# Side-chain swaps in a minibinder against replication protein A

The target is the replication protein A 70 kDa DNA-binding subunit B/D first OB fold domain-containing protein from Brassiceae.

Target sequence, possibly a single domain: MAFYNKLSEVSAVSYPRLVAWRFRVKLHRIFSFHSYVTNSGSYYTYVLADEDGYKMEMTVYGDYENFKGFEEEEEKWVEIFRVKVDRSGPGFQAVNSPFKLIGTRDTQVRLINPPVNDRVFIDFKNIHAIPHMSSKERNHPIDTMGVVFNTEARFDLATPMMVFYIRDNIQIKCVATGEQAYAFWDGLEKMGRGQVIVALKMWRIRKHWNCSGPDDLSLETEGEISDFRFNPRLSEVEHFRQSLLNSDPYVKKYGVESLV

Starting minibinder: GREAQRRAIRELARDLMEVVRRPGNGEPMSPADFREWQRLAQQLVAASPPERRHEIIPQLDMNYGRHDSQGSIDFLRYLLQQ

All structures and binding outcomes described here are computed predictions, and none comes from an experiment.

## 1. I57T/G65A/H67N

In helix 3 of the starting binder, I57 rests against target V37 and G65 only grazes target Y36. Binder H67, in the following loop, makes no lasting contact. With all three swapped, predicted affinity rises, and this variant becomes the baseline.

Binder T57 keeps the contact with target V37, A65 now meets target Y36, and N67 stays free. Binder R66 also settles against target R204. Alanine may help by adding a methyl group and favoring the helix, but no swap can be credited individually.

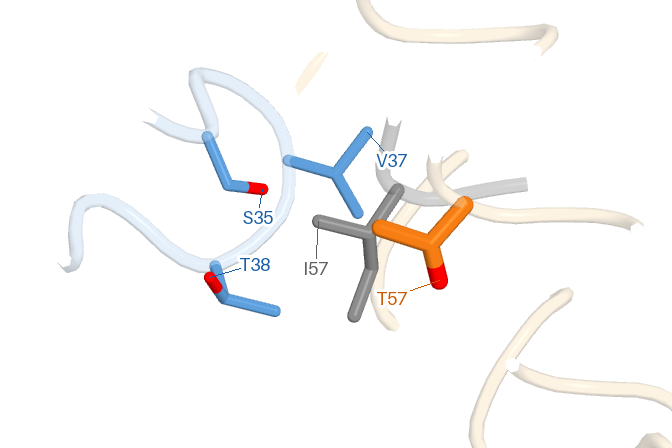
Binder swap I57T, with the old side chain in gray, the new one in orange, and target S35, V37 and T38 in blue. The close-ups each come from a single predicted structure, whose polar contacts are dashed; the text goes by what most predictions agree on, which may be fewer bonds.

## 2. H54E

Binder H54, in helix 3, lies against target Y61, D86 and I102, and its backbone hydrogen-bonds to target K100. Glutamate here lowers predicted affinity, so the baseline keeps histidine.

The new side chain forms a salt bridge with target K84 but retains none of the old contacts. Binder P58 gains contact with target Y61, while binder Q59 leaves target G91. The charge pair probably does not repay the lost packing of the ring.

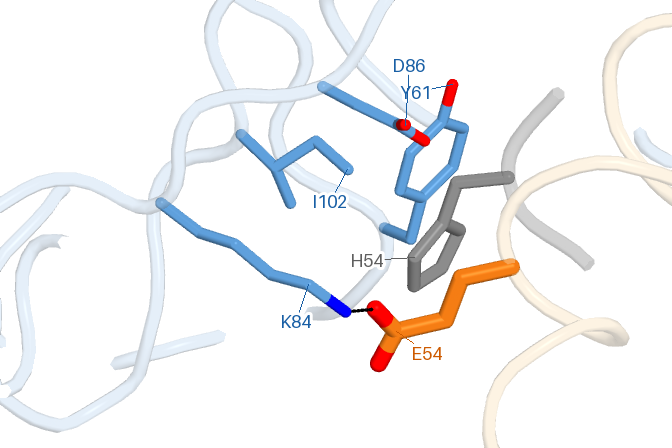
Binder swap H54E with target Y61, K84, D86 and I102.

## 3. E55D/Y64K

Both swaps lie in binder helix 3, where E55 brushes target G89 and Y64 leans on target Y36. Predicted affinity falls sharply, and the variant is discarded.

The binder can no longer be placed reliably, so there are no new contacts to examine. Exchanging an aromatic contact for a flexible, charged lysine is a plausible cost, although this variant alone cannot separate the swaps.

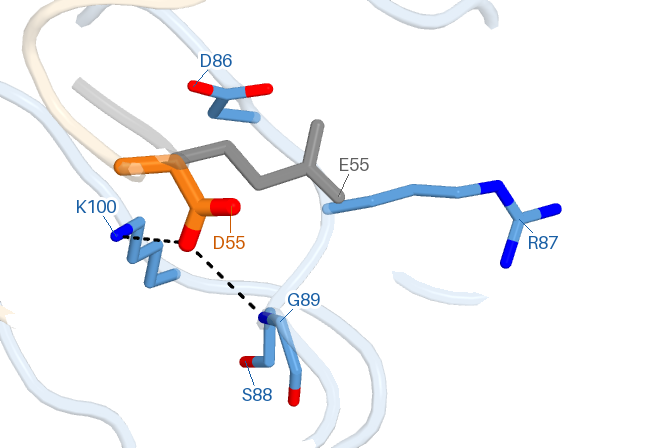
Binder swap E55D with target D86, R87, S88, G89 and K100.

## 4. E55D

This variant only shortens binder E55, the residue that skims target G89, and preserves its charge. Predicted affinity falls, leaving the baseline unchanged.

Binder D55 gains a salt bridge with target K100, so the contacts do not explain the loss. Aspartate's weaker preference for helices may contribute. Because the drop is smaller than in variant 3, Y64K probably adds a penalty of its own there.

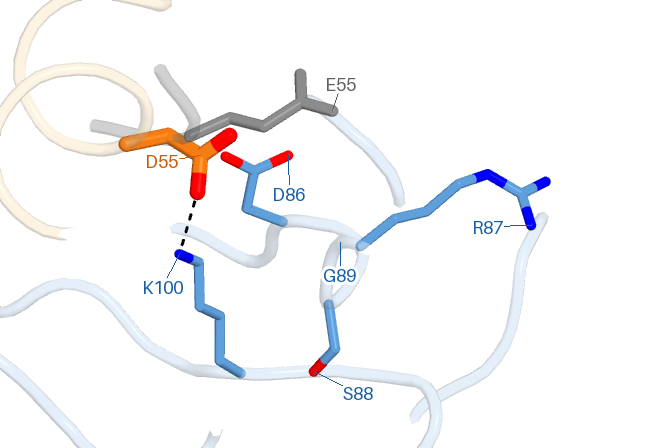
The single binder swap E55D beside target residues D86 to G89 and K100.

## 5. R66W

Binder loop residue R66 contacts target F92, R204 and E222. It forms a salt bridge with the glutamate but sits close to the like charge of the target arginine. With tryptophan in its place, predicted affinity rises sharply, and the swap enters the baseline.

The binder shifts its pose. Its W66 nestles among target F92, P141, R204, E222 and I225, hydrogen-bonds to the backbone of target N139, and bonds through its own backbone to target R204. Binder M62 gains target F31 and F33, and binder P58 gains target Y43, while binder H54 releases target K100 and I102. The likely benefit combines broader nonpolar packing with relief of charge repulsion.

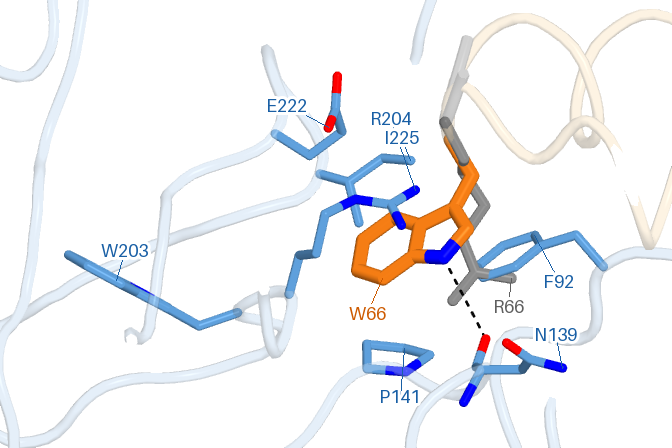
Binder swap R66W, with the old binder laid onto the new pose, among target F92, N139, P141, R204, E222 and I225.

## 6. Q59E/M62Q

In helix 3, binder Q59 hydrogen-bonds to target Q93 and the backbone of target F92. Binder M62 sits among target F31, F33 and F92. The paired swap brings a large fall in predicted affinity and is not kept.

No dependable pose emerges. Charged glutamate cannot donate a hydrogen bond as glutamine does, and M62Q puts a polar amide at a site lined with aromatic rings. Either change, or both, could be responsible.

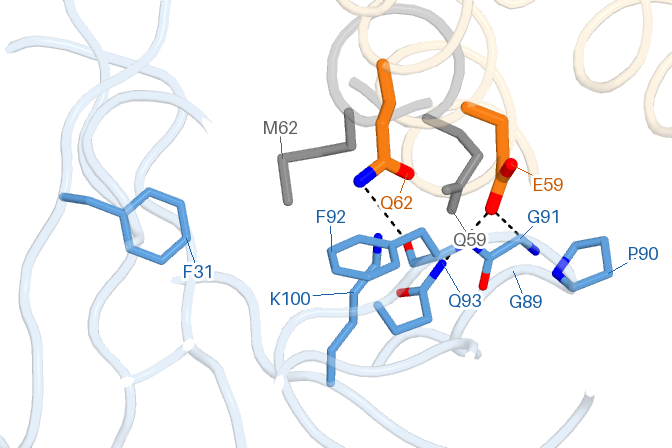
Binder swaps Q59E/M62Q with target F31, G91, F92 and Q93.

## 7. A65R

Binder A65, at the end of helix 3, touches target F33 and Y36. Predicted affinity falls when arginine replaces it, so alanine stays.

The arginine reaches the same rings, but neighboring contacts rearrange. Binder T57, M62 and W66 gain target Y43, I225 and H140, respectively, while binder W37 loses target V37 and binder W66 loses target I225. Accommodating a long, charged side chain may disturb the surrounding fit.

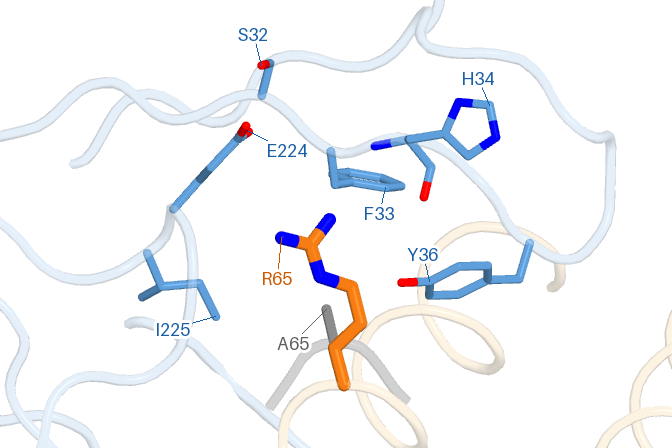
Binder swap A65R with target F33, Y36, E224 and I225.

## 8. F75M

Binder F75, in helix 4, lies against target P90. Methionine causes a steep fall in predicted affinity, and the baseline retains phenylalanine.

The position of the binder becomes uncertain. Aromatic faces pair well with proline rings, and a flexible methionine may fail to reproduce that fit or to support the binder's own fold.

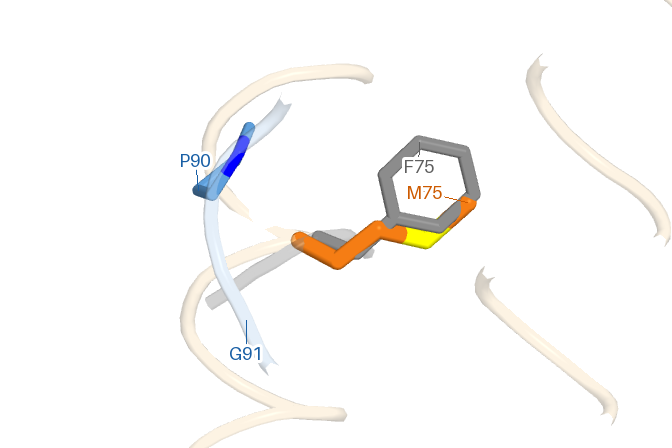
Binder swap F75M with target P90 and G91.

## 9. Q42Y

From helix 2, binder Q42 touches target V37 and hydrogen-bonds to its backbone. Predicted affinity is essentially unchanged with tyrosine, and the swap is not carried forward.

Binder Y42 rests on target T38 instead. The new packing may offset the lost interactions, which suggests that this particular hydrogen bond is dispensable.

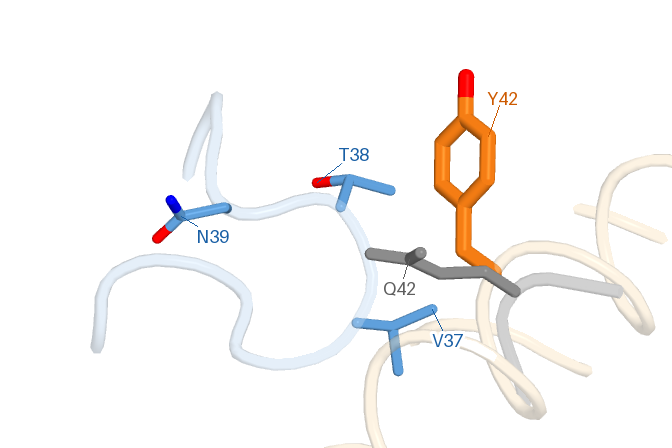
Binder swap Q42Y with target V37, T38 and N39.

## 10. D61P/A65S

Binder D61, in helix 3, contacts target F33, S35, V37 and Y43. It hydrogen-bonds to target S35 and to the backbone of target Y36 and V37. Binder A65 touches target F33 and Y36. Predicted affinity falls far below the baseline, and neither swap is kept.

The variant has no trustworthy bound arrangement. Proline removes the carboxylate that holds the target loop and tends to distort helices, making it the likelier cause. A polar serine beside the aromatic rings could also contribute.

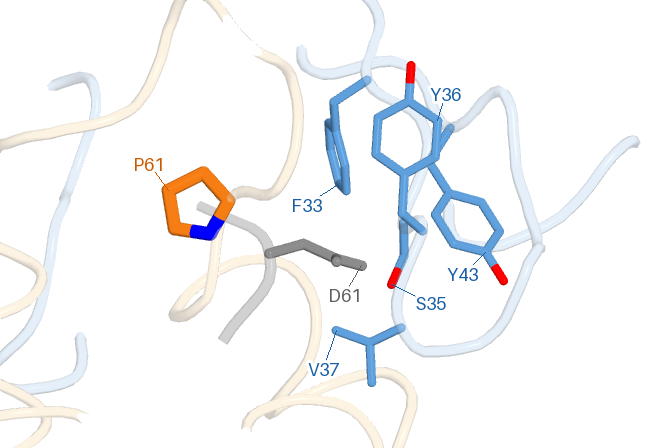
Binder swap D61P with target F33, S35, Y36, V37 and Y43.

## 11. D61E/Y78F

This variant lengthens binder D61, which bonds to the target loop from S35 to V37. It also removes the hydroxyl from binder Y78, a helix 4 neighbor of target P90. The result is a large drop in predicted affinity, so the baseline stands.

Binder F78 still meets target P90. Binder E61 keeps the hydrogen bonds to target S35 and V37 but loses the one to target Y36. Binder W37 parts from target Y36 and V37, and binder A41 also leaves that valine, although binder V45 now reaches it. The longer acid may displace the loop from binder helix 2, but an effect of Y78F cannot be excluded.

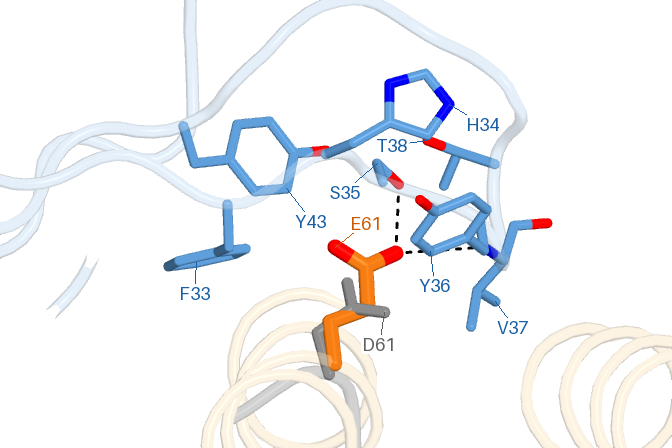
Binder swap D61E with target F33, S35, Y36, V37 and Y43.

## 12. W66F

Binder W66 spans target F92, P141, R204, E222 and I225 and hydrogen-bonds to the backbone of target N139. With phenylalanine, predicted affinity falls steeply, and tryptophan is retained.

The smaller ring gains target F31 but loses the packing against target P141 and R204, along with the bond to target N139. Its backbone bond to target R204 survives. Binder D68 gains a salt bridge with that arginine, while binder P58 leaves target Y43. Aromatic character alone seems insufficient, and the reach of the indole probably matters.

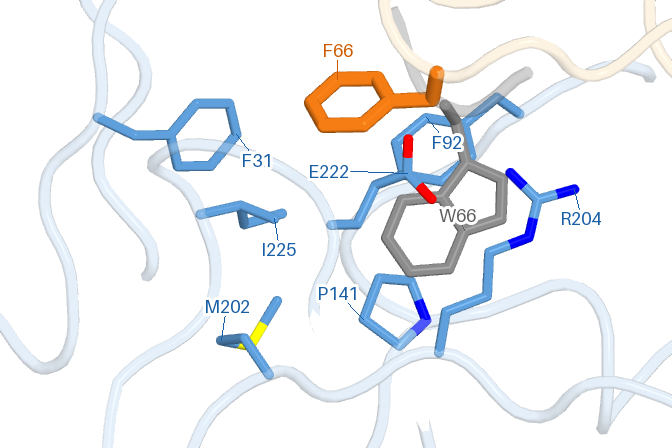
Binder swap W66F with target F31, F92, P141, R204, E222 and I225.

## 13. N63D

Binder N63, in helix 3, hydrogen-bonds to the backbone of target F92. Swapping its amide for a carboxylate greatly lowers predicted affinity, and the variant is set aside.

No reliable pose is found. The two side chains are nearly identical in shape, so chemistry is the likely cause: asparagine can donate a hydrogen bond to a backbone carbonyl, whereas charged aspartate would repel it.

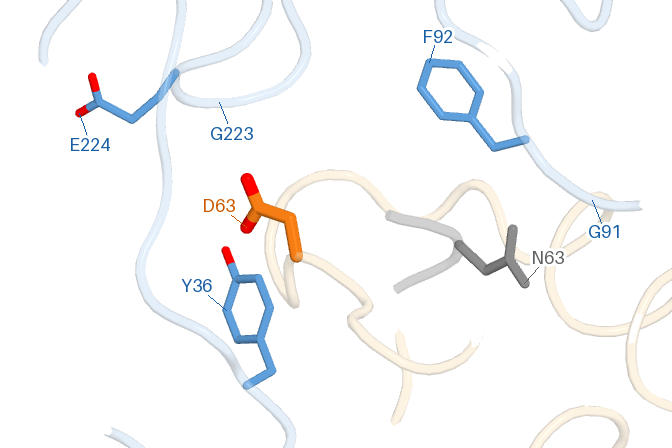
Binder swap N63D, with the variant laid onto the earlier design's pose, near target Y36, G91, F92, G223 and E224.

## 14. P58R/G71N

Binder P58, in helix 3, rests against target Y43 and Y61, while binder G71, in helix 4, scarcely reaches target G91 and F92. Predicted affinity rises, and both swaps join the baseline.

Binder R58 hydrogen-bonds to target T45 and lies along target T59 and Y61. Binder N71 fits against target G91 and F92 and hydrogen-bonds to target N139. The backbone of binder N67 now bonds to target R204, while binder W66 keeps its packing without its earlier hydrogen bonds. Both new side chains plausibly fill underused space, and removing proline and glycine may steady the helices, but their separate contributions are unknown.

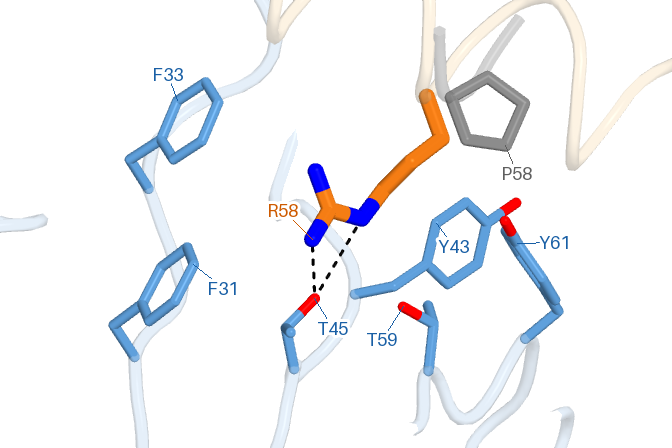
Binder swap P58R with target Y43, T45, T59 and Y61.

## 15. M62I/W66L

Binder M62 contacts target F31, F33 and F92, and binder W66 covers target F92, P141, R204, E222 and I225. With branched aliphatic residues at both positions, predicted affinity falls, and the baseline is unchanged.

Binder I62 no longer reaches target F31, and binder L66 touches only target F33, E222 and I225. Among other adjustments, binder E55 gains a hydrogen bond to target Y61 and binder Q59 loses one to target Q93. Both replacements are nonpolar, so the loss probably reflects shape and reach, though neither swap is isolated.

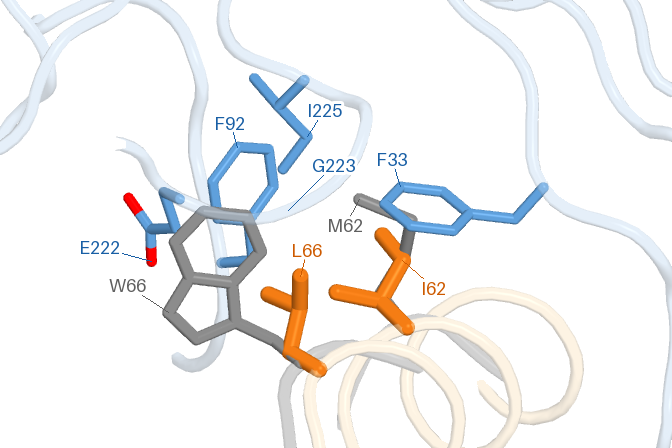
Binder swaps M62I/W66L, with the old binder laid onto the new pose, beside target F33, F92, E222 and I225.

## 16. R58V/D61A

Binder R58 hydrogen-bonds to target T45 and touches target T59 and Y61, while binder D61 bonds to target S35, Y36 and V37. Predicted affinity drops sharply with this pair, which is discarded.

The binder cannot be positioned with confidence. Neither new side chain can form hydrogen bonds. The result fits the large losses in the other variants that replace binder D61, although each also carries a second swap.

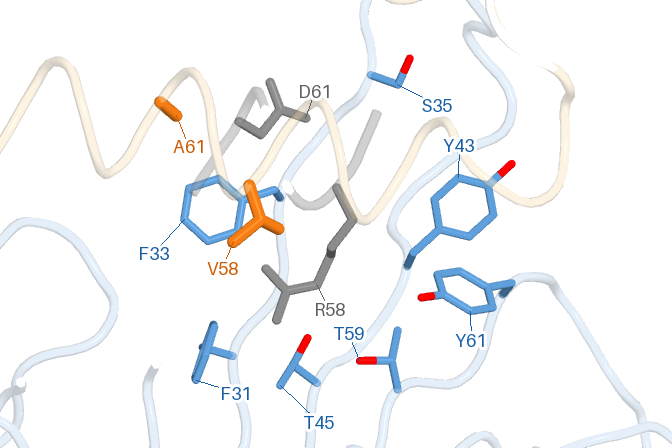
Binder swaps R58V/D61A with target F33, S35, T45, T59 and Y61.

## 17. R58H/L60I

In helix 3, binder R58 engages target T45, T59 and Y61, and binder L60 sits against target V37. Predicted affinity holds about level after the swaps, so the baseline remains.

Binder H58 hydrogen-bonds to target T59 and contacts target Y61 and K100 as well, while binder I60 stays on target V37. That valine loses binder W37 and A41 but gains binder V45. Binder Q38 and H54 add packing against target Y36 and I102, respectively. These exchanges appear to balance.

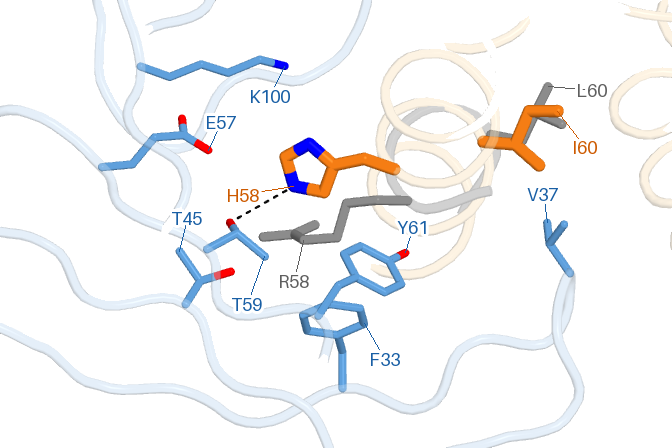
Binder swaps R58H/L60I with target V37, T45, T59, Y61 and K100.

## The final design and what the target favors

The best design is variant 14, which carries I57T/P58R/G65A/R66W/H67N/G71N. Its predicted affinity is far above that of the starting binder, and its interface is modelled with confidence.

Final sequence: GREAQRRAIRELARDLMEVVRRPGNGEPMSPADFREWQRLAQQLVAASPPERRHEITRQLDMNYAWNDSQNSIDFLRYLLQQ

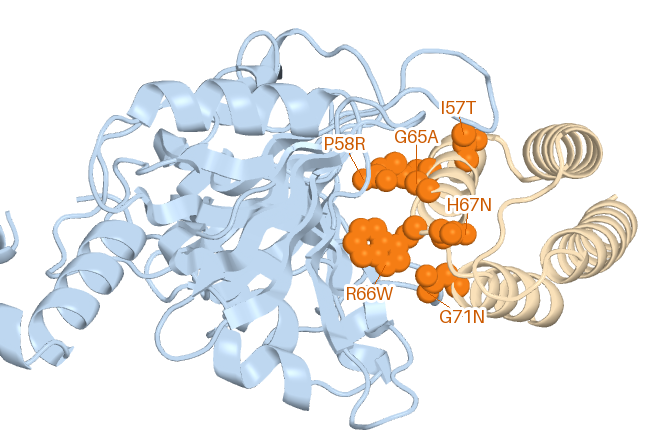
The whole final complex, with the target in pale blue, the binder in pale orange, and side chains that differ from the start as orange spheres.

The predictions most clearly favor tryptophan at binder position 66, spread across target F92, P141, R204, E222 and I225. Single swaps also support a neutral amide at binder position 63 for the backbone of target F92, histidine at binder position 54, glutamate over aspartate at 55, and alanine over arginine at 65. Binder F75 is favored too, although its contact with target P90 is not evident in the final interface, where binder Y78 touches that proline.

Combined swaps suggest, less directly, that the binder needs the short carboxylate of D61 for the target loop from S35 to V37. They also point to binder M62 for the target's phenylalanine cluster, an amide at binder position 59, and an aromatic ring at 64. Arginine at binder position 58 is favored together with asparagine at 71. There is some latitude, since Q42Y and R58H/L60I leave predicted affinity about the same.

The predictions disfavor shrinking binder W66, turning the amides that face target F92 into acids, and giving up close packing for a salt bridge.